# Nanobody variants against competence protein ComFB

The starting design is a 120-residue nanobody (VHH) that lies across a largely helical surface of competence protein ComFB from Bacillales.

Target sequence: MTEPILVNVTEEIVHGLVRFLLFGPEYQTFCHCEKCEMEIAAYTLNRLPSNYVSTAEAREEVYNKLNNPIYISLLNKEIIRAIYAVGKSQNHS

Starting design: QVQLVESGGALVQPGGSLRLSCAASGRTSGIDAMTWYRQAPGKEREWVAYISLSTGSTAYEDSVKGRFTISRDDARNTVYLQMNSLKPEDTAVYYCAADWVGRGVFHRYWGQGTQVTVSS

This is the structural model for those sequences.
Amino acid sequence: MTEPILVNVTEEIVHGLVRFLLFGPEYQTFCHCEKCEMEIAAYTLNRLPSNYVSTAEAREEVYNKLNNPIYISLLNKEIIRAIYAVGKSQNHS
Amino acid sequence: QVQLVESGGALVQPGGSLRLSCAASGRTSGIDAMTWYRQAPGKEREWVAYISLSTGSTAYEDSVKGRFTISRDDARNTVYLQMNSLKPEDTAVYYCAADWVGRGVFHRYWGQGTQVTVSS
Repeated sequence: MTEPILVNVTEEIVHGLVRFLLFGPEYQTFCHCEKCEMEIAAYTLNRLPSNYVSTAEAREEVYNKLNNPIYISLLNKEIIRAIYAVGKSQNHS
Repeated sequence: QVQLVESGGALVQPGGSLRLSCAASGRTSGIDAMTWYRQAPGKEREWVAYISLSTGSTAYEDSVKGRFTISRDDARNTVYLQMNSLKPEDTAVYYCAADWVGRGVFHRYWGQGTQVTVSS
């Protein structure tokens, strides 16, 4: 029997992709501090549908379902928008 | 790409303790969750413990809850499984998995596994 959880699969995915992009070659000049990372994630998550699950098995199923070109294109679009929206600030508090 | 290396598996007596490690290397920035699985002889691989790298939330399979603790170090490249009050039914190969998100693909990386044997 699996312990119940409450996880937003979209939040986990956004966290990973935000870090992947920021530490990649295209965004080396943008701030990489934890606060900016969180602001980018928050901006993004407020513009995407959530995907809450209550078991580890359901997390796996949703994660695999979201691994598709339509959703991945939406993720990249929204995260890049968020990077530029947050990145125009000089002082990251 | 990401490489995962498990360590810490050993032979222990019932009631004993072990700490497993899973060290991640390579392009680790895309990792969003880490999970321990185990596979006993003749059985399917089963989920054991999970940690979200975004929130720090953890979850455990019922048979290990209260005995096992998943954690990560401050560097975020290593995840641990502290196993206490070990029982013979915990005997298995323990695998670490990392869920990774790149620009065009989601991918799960696996380690090679580490053997845990609980026997008198």

Numbering runs sequentially along each chain, without an antibody scheme. The binder's CDR1 and CDR2 loops face the target helix bearing Glu12, His15 and Phe20. CDR3 spans that helix and the region around target Tyr63, while the framework meets the target's N-terminal segment. All structures and binding effects described here are computed, and none is an experimental observation.

Each variant is compared with the template, the best design up to that point.

## 1. Trp100Met

Trp100, in the binder's CDR3, rests against target Phe20. Provided Trp100Met is present, the binder's grip is predicted to stay about the same, and the template is unchanged.

Methionine still meets Phe20 and adds a backbone hydrogen bond to target Tyr63, while binder Ser29 and Asp62 lose contacts. An aromatic ring seems dispensable here.

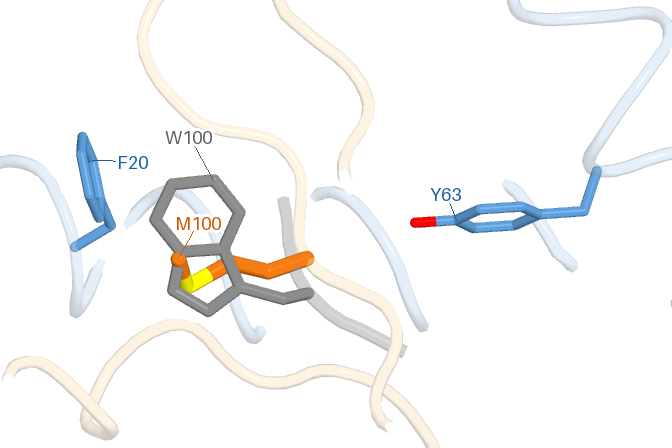
Trp100Met, with the old side chain in gray, the new one in orange, and target Phe20 and Tyr63 in blue. These views use one predicted model apiece and draw its polar contacts as dashes; some don't hold up in repeat predictions, and the text doesn't count them.

## 2. Ala59Asn

Ala59, in CDR2, lies against target Ile5. Ala59Asn leaves the nanobody a far weaker binder in the prediction, so alanine stays.

The variant cannot be placed reliably on the target. A larger, polar amide may be a poor match for the nonpolar isoleucine.

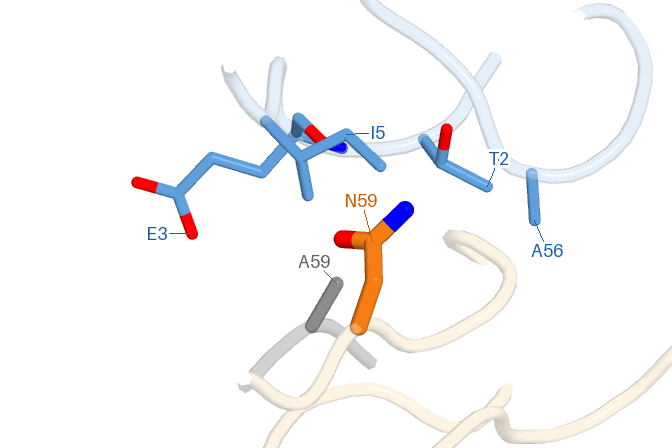
Ala59Asn beside target Thr2, Glu3, Ile5 and Ala56.

## 3. Asp32Glu

Asp32, in CDR1, touches target Glu12 and Tyr63 and hydrogen-bonds to the tyrosine. With Asp32Glu in place, predicted binding falls, and the mutation is dropped.

The bound arrangement is uncertain. Since the charge is conserved, length is the likely problem: an extra methylene could carry the carboxylate past its hydrogen-bond partner.

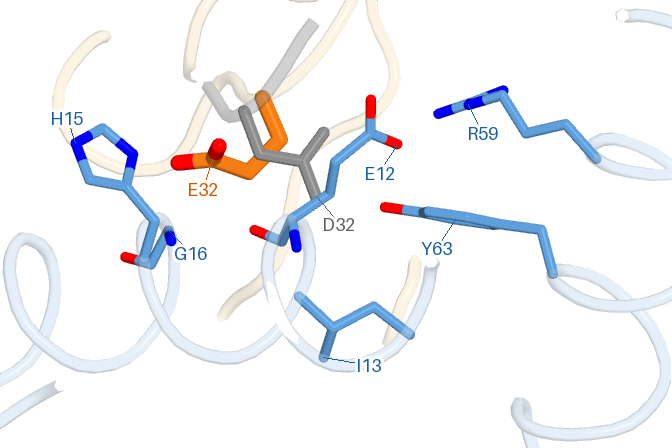
Asp32Glu among target residues including Glu12, Arg59 and Tyr63.

## 4. Arg108His

Arg108, in CDR3, forms a salt bridge with target Glu60 while lying near the like-charged target Arg59. There is reason to expect that Arg108His makes binding much weaker, so arginine is retained.

No dependable complex emerges. Histidine is shorter and mostly neutral, and probably cannot sustain the salt bridge.

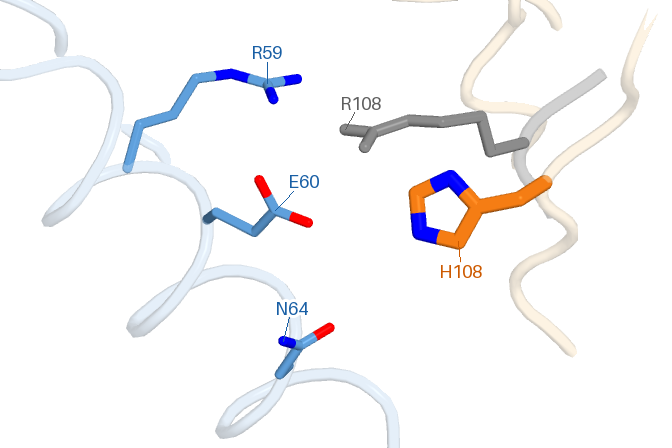
Arg108His with target Arg59, Glu60 and Asn64.

## 5. Asp99Gly

Asp99, in CDR3, pairs its charge with target Arg59 and leans on target Tyr63. Provided Asp99Gly is present, the binder's hold is expected to loosen sharply. The template keeps aspartate.

The variant's position on the target is unresolved. Glycine removes the carboxylate needed for the salt bridge and may also leave the loop too mobile.

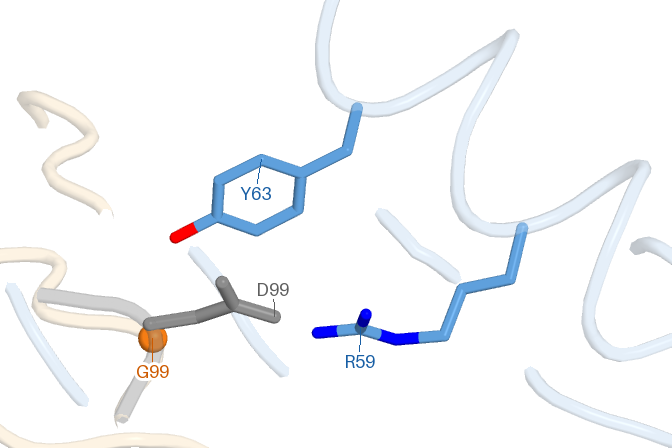
Asp99Gly overlaid on the template's pose, with target Arg59 and Tyr63.

## 6. Gly102Glu

Gly102, in CDR3, only grazes target Leu17 and Phe20. Gly102Glu leaves a design predicted to bind far more weakly, and it is set aside.

There is no trustworthy structure to inspect, but holding a long, charged side chain against this hydrophobic patch would plausibly be costly.

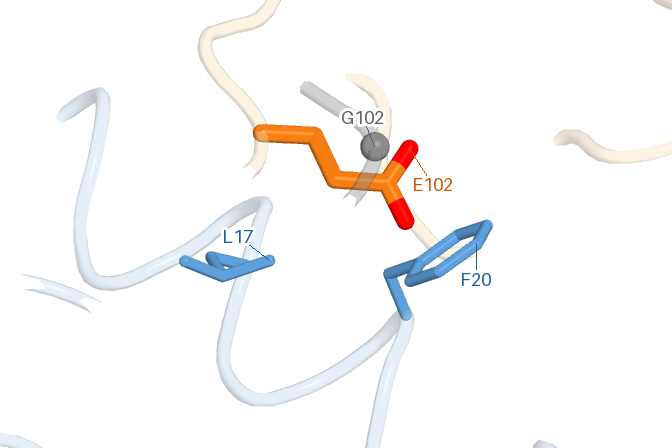
Gly102Glu overlaid on the template's pose, with target Leu17 and Phe20.

## 7. Leu53Trp

Leu53, in CDR2, hydrogen-bonds through its backbone to target His15. With Leu53Trp in place, computed binding rises, and this variant becomes the template.

The tryptophan only brushes His15, and the backbone bond is no longer seen. These contacts do not explain the gain.

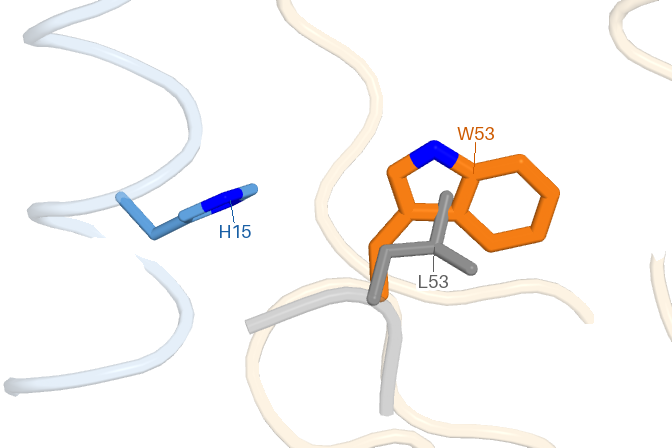
Leu53Trp next to target His15.

## 8. Arg103Pro

Arg103, in CDR3, makes a salt bridge with target Glu26. There is reason to expect that Arg103Pro makes binding neither stronger nor weaker, so the template stands.

Proline gives up the bridge but contacts target Phe20, and its backbone hydrogen-bonds to target Asn76. The gains and the loss may roughly cancel.

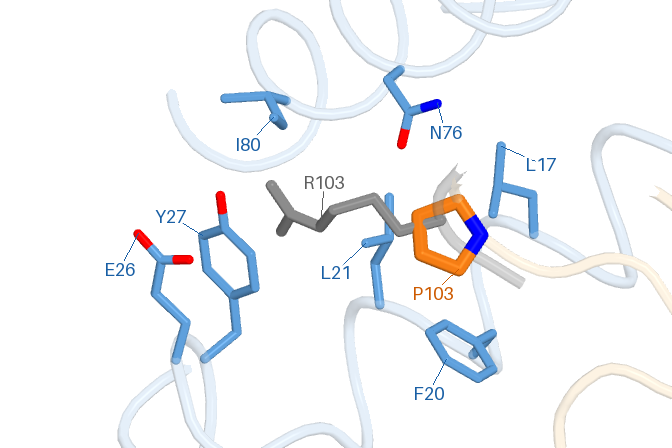
Arg103Pro among target residues including Phe20, Glu26 and Asn76.

## 9. Ala59Leu

In the current template, binder Ala59 makes only slight contact with target Glu3 and Ile5. Provided Ala59Leu is present, the modelled hold loosens, and alanine is kept.

Leucine reaches target Val7 and Ala56, and binder Tyr50 gains packing against target Glu12. However, binder Arg27 and Asp62 lose hydrogen bonds to the target backbone. Together with the asparagine result, this suggests that larger side chains here disturb the binder's seating.

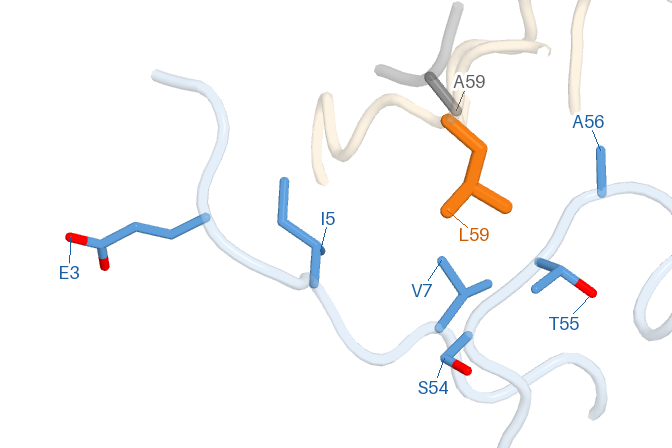
Ala59Leu among target residues including Glu3, Ile5, Val7 and Ala56.

## 10. Phe106Ser

Phe106, in CDR3, nestles among target Ile13, Tyr63, Leu66, Asn67, Tyr71, Ile72 and Leu75. Phe106Ser leaves the nanobody a weaker predicted binder and is not adopted.

Serine touches only Tyr63 and Asn67, hydrogen-bonding to both. Binder Val101 shifts from target Ile13 to Ile72, and binder Asp32 loses a salt bridge to target Arg59. The polar bonds apparently cannot replace a ring in this largely hydrophobic pocket.

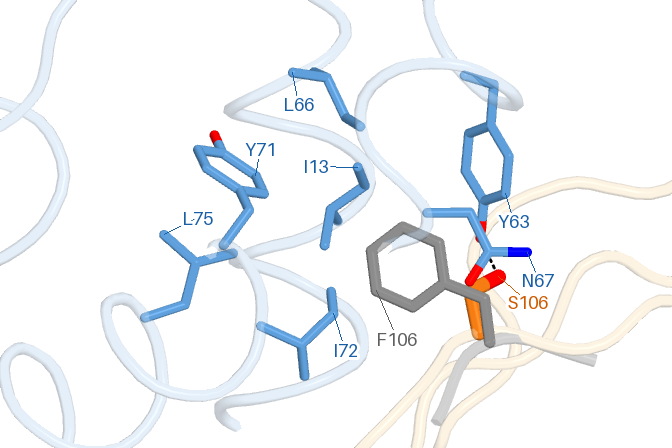
Phe106Ser with target residues including Ile13, Tyr63, Leu66 and Asn67.

## 11. Ser29Ala

Ser29, in CDR1, sits against target Arg19 and Phe23. With Ser29Ala in place, predicted binding rises, and the mutation joins Leu53Trp in the template.

Alanine keeps both contacts, although binder Asp62 loses its hydrogen bond to the backbone of target Met1. A methyl group may suit the phenyl ring and the arginine's aliphatic stem better than a hydroxyl that must shed water.

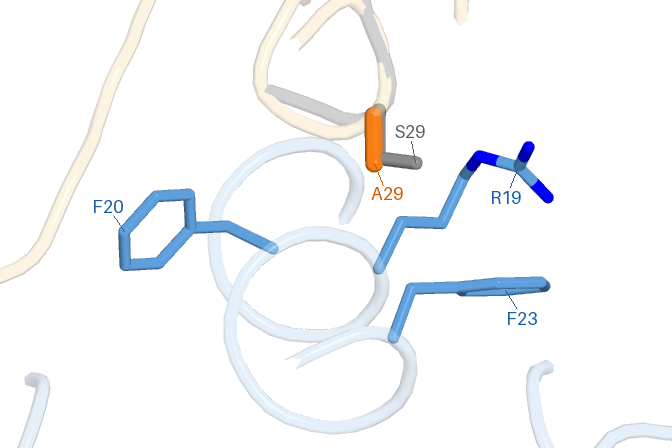
Ser29Ala beside target Arg19, Phe20 and Phe23.

## 12. Val105Gly

Val105, in CDR3, has only a glancing contact with target Ile72. There is reason to expect that Val105Gly makes binding much stronger, and it is carried forward with the two earlier mutations.

Glycine itself just skims target Asn67 and Ile72. Binder Tyr60 gains a main-chain hydrogen bond with target Glu3, while binder Ser52, Val101 and Phe106 lose some packing. These changes hardly account for so large a gain; glycine may let the loop bend with less strain beside Phe106.

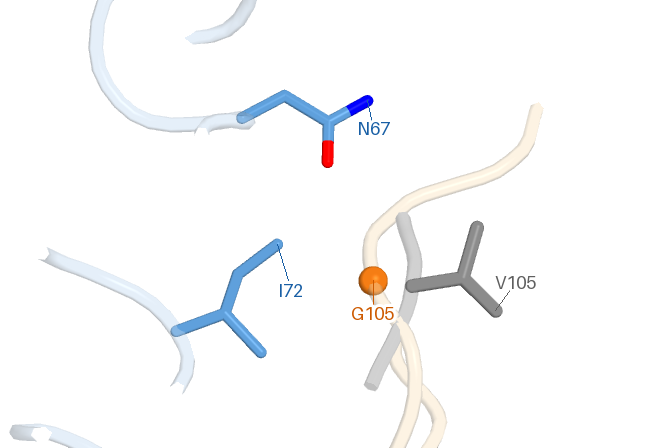
Val105Gly near target Asn67 and Ile72.

## 13. Val101Arg

Val101, in CDR3, fits against target Ile13 and Leu17. Provided Val101Arg is present, the binder's hold is predicted to loosen greatly, so valine remains.

Arginine keeps only the Ile13 contact. Binder Phe106 parts from target Ile13 and Leu66, and binder Asp32 loses its bridge to target Arg59. The long, charged side chain probably fits this nonpolar site poorly and displaces its neighbors.

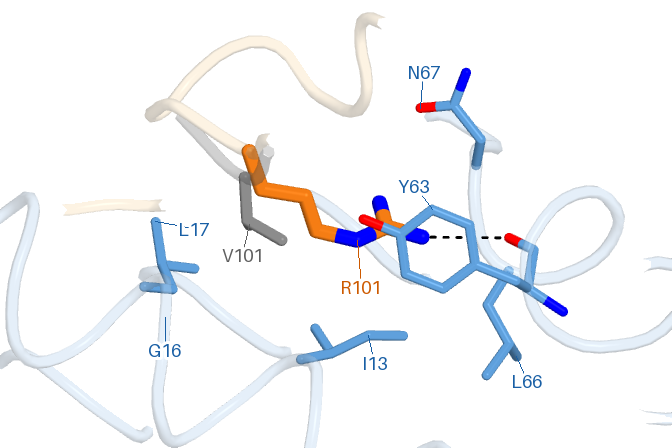
Val101Arg among target residues including Ile13, Leu17 and Leu66.

## 14. Phe106Tyr

Binder Phe106 now contacts target Ile13, Tyr63, Leu66, Asn67, Tyr71 and Leu75, with a backbone hydrogen bond to Asn67. Phe106Tyr leaves a far weaker binder in the model and is discarded.

Tyrosine retains the backbone bond but touches only Tyr63 and Asn67, and the bridge from binder Asp32 to target Arg59 disappears. The pocket seems unable to accommodate the added hydroxyl, consistent with a preference for a nonpolar ring.

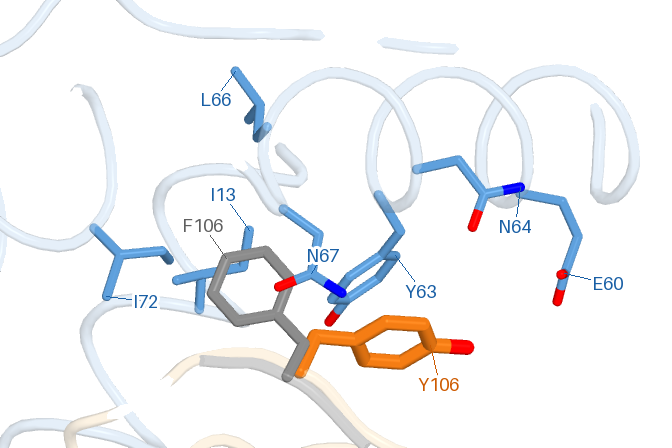
Phe106Tyr with target residues including Ile13, Tyr63, Leu66 and Asn67.

## 15. Arg27Met

Arg27, in CDR1, lies along target Phe20 and hydrogen-bonds to its backbone. With Arg27Met in place, computed binding falls, and the template is unchanged.

Methionine preserves the packing, but its side chain cannot donate a hydrogen bond, which probably explains the decline.

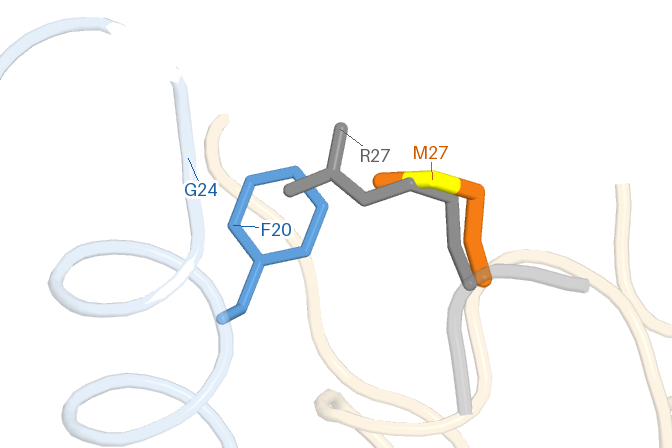
Arg27Met beside target Phe20 and Gly24.

## 16. Val101Leu

This mutation lengthens binder Val101, which touches target Ile13 and Leu17. There is reason to expect that Val101Leu makes binding far weaker, so it is not kept.

Leucine holds both contacts, yet binder Asp32 and Lys65 lose their salt bridges to target Arg59 and Glu3, respectively, and binder Phe106 leaves target Leu66. Since arginine also fares badly, the site appears limited by size and shape, even for a hydrophobic residue.

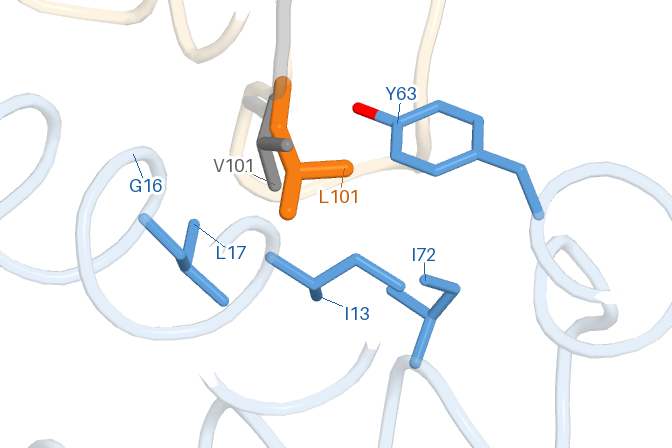
Val101Leu among target residues including Ile13, Gly16 and Leu17.

## 17. Arg27Trp

Tryptophan replaces binder Arg27, which engages target Phe20 through packing and a bond to its backbone. Provided Arg27Trp is present, the hold is expected to loosen, and arginine stays.

The indole spreads over target Phe20, Phe23 and Gly24 without making the hydrogen bond. As with methionine, packing does not seem to compensate for that loss.

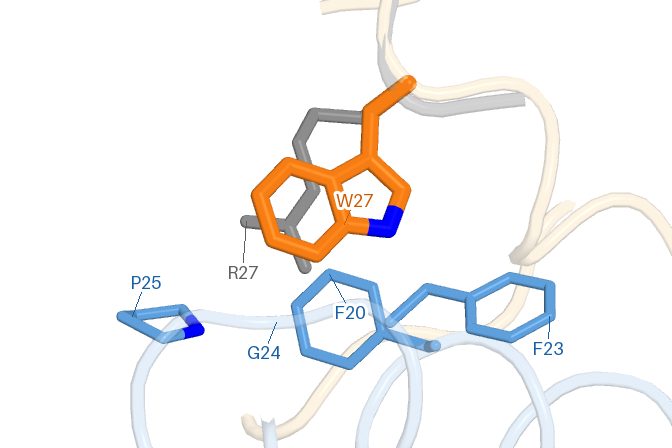
Arg27Trp with target Phe20, Phe23, Gly24 and Pro25.

## 18. Gly30Met

Gly30, in CDR1, lightly touches target Gly16 and Phe20. Gly30Met leaves the nanobody with far weaker predicted binding, so glycine is retained.

No binding mode can be assigned with confidence. The loop may pass too near the helix to admit a long side chain, or may need glycine's backbone freedom.

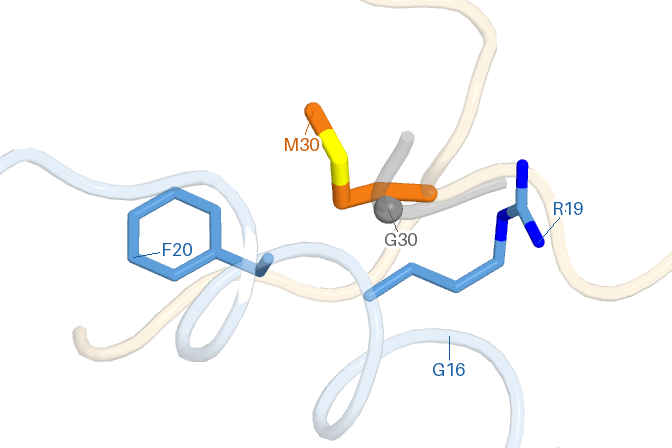
Gly30Met near target Gly16, Arg19 and Phe20.

## 19. Gly102Ser

Binder Gly102 lies just within reach of target Leu17 and Phe20. With Gly102Ser in place, modelled binding stays about level, and the template is kept.

Serine settles against Phe20. The position seems to tolerate a small, neutral side chain, in contrast to the longer, charged glutamate.

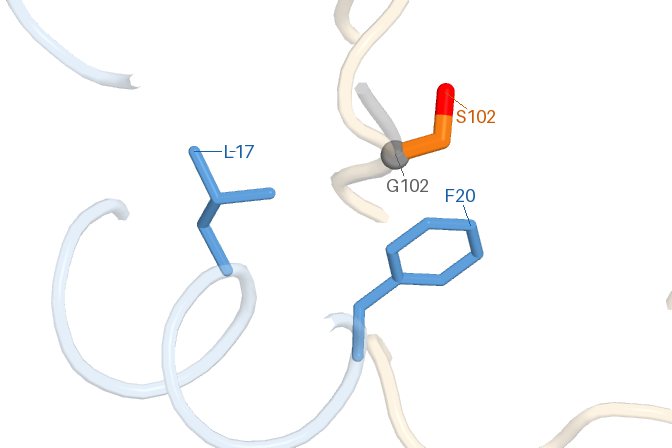
Gly102Ser beside target Leu17 and Phe20.

## The final design

The best design overall is Ser29Ala + Leu53Trp + Val105Gly. It is predicted to bind far better than the starting design, and its interface is modelled with confidence.

Final sequence: QVQLVESGGALVQPGGSLRLSCAASGRTAGIDAMTWYRQAPGKEREWVAYISWSTGSTAYEDSVKGRFTISRDDARNTVYLQMNSLKPEDTAVYYCAADWVGRGGFHRYWGQGTQVTVSS

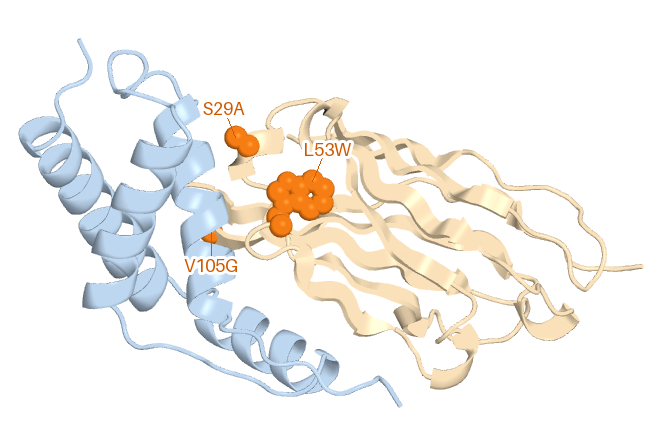
The whole final complex, with the target in pale blue, the binder in pale orange and the side chains that differ from the start as orange spheres.

## What ComFB wants from a binder

The predictions favor a closely fitted hydrophobic center in CDR3, with Phe106 in the pocket around target Ile13, Tyr63 and Leu66, and a compact Val101 against target Ile13 and Leu17. Around it, they favor polar side chains of suitable charge and reach: binder Asp32 and Asp99 for target Arg59 and Tyr63, binder Arg108 for target Glu60, and binder Arg27 for the backbone of target Phe20.

Modelled binding benefits greatly from glycine at binder position 105, and also from alanine at 29 and tryptophan at 53, which rests on target His15 in the final complex. Binder positions 100, 102 and 103 accept methionine, serine and proline, respectively, with little predicted change.

The binder changes to avoid are added bulk at 30, 59 and 101, a long acidic side chain at 102, and hydroxyl-bearing replacements at 106. The predictions also disfavor giving up the polar interactions at 27, 32, 99 and 108. Even conservative mutations deserve caution, since a single added methylene at 32 or 101, or a hydroxyl at 106, lowers predicted binding.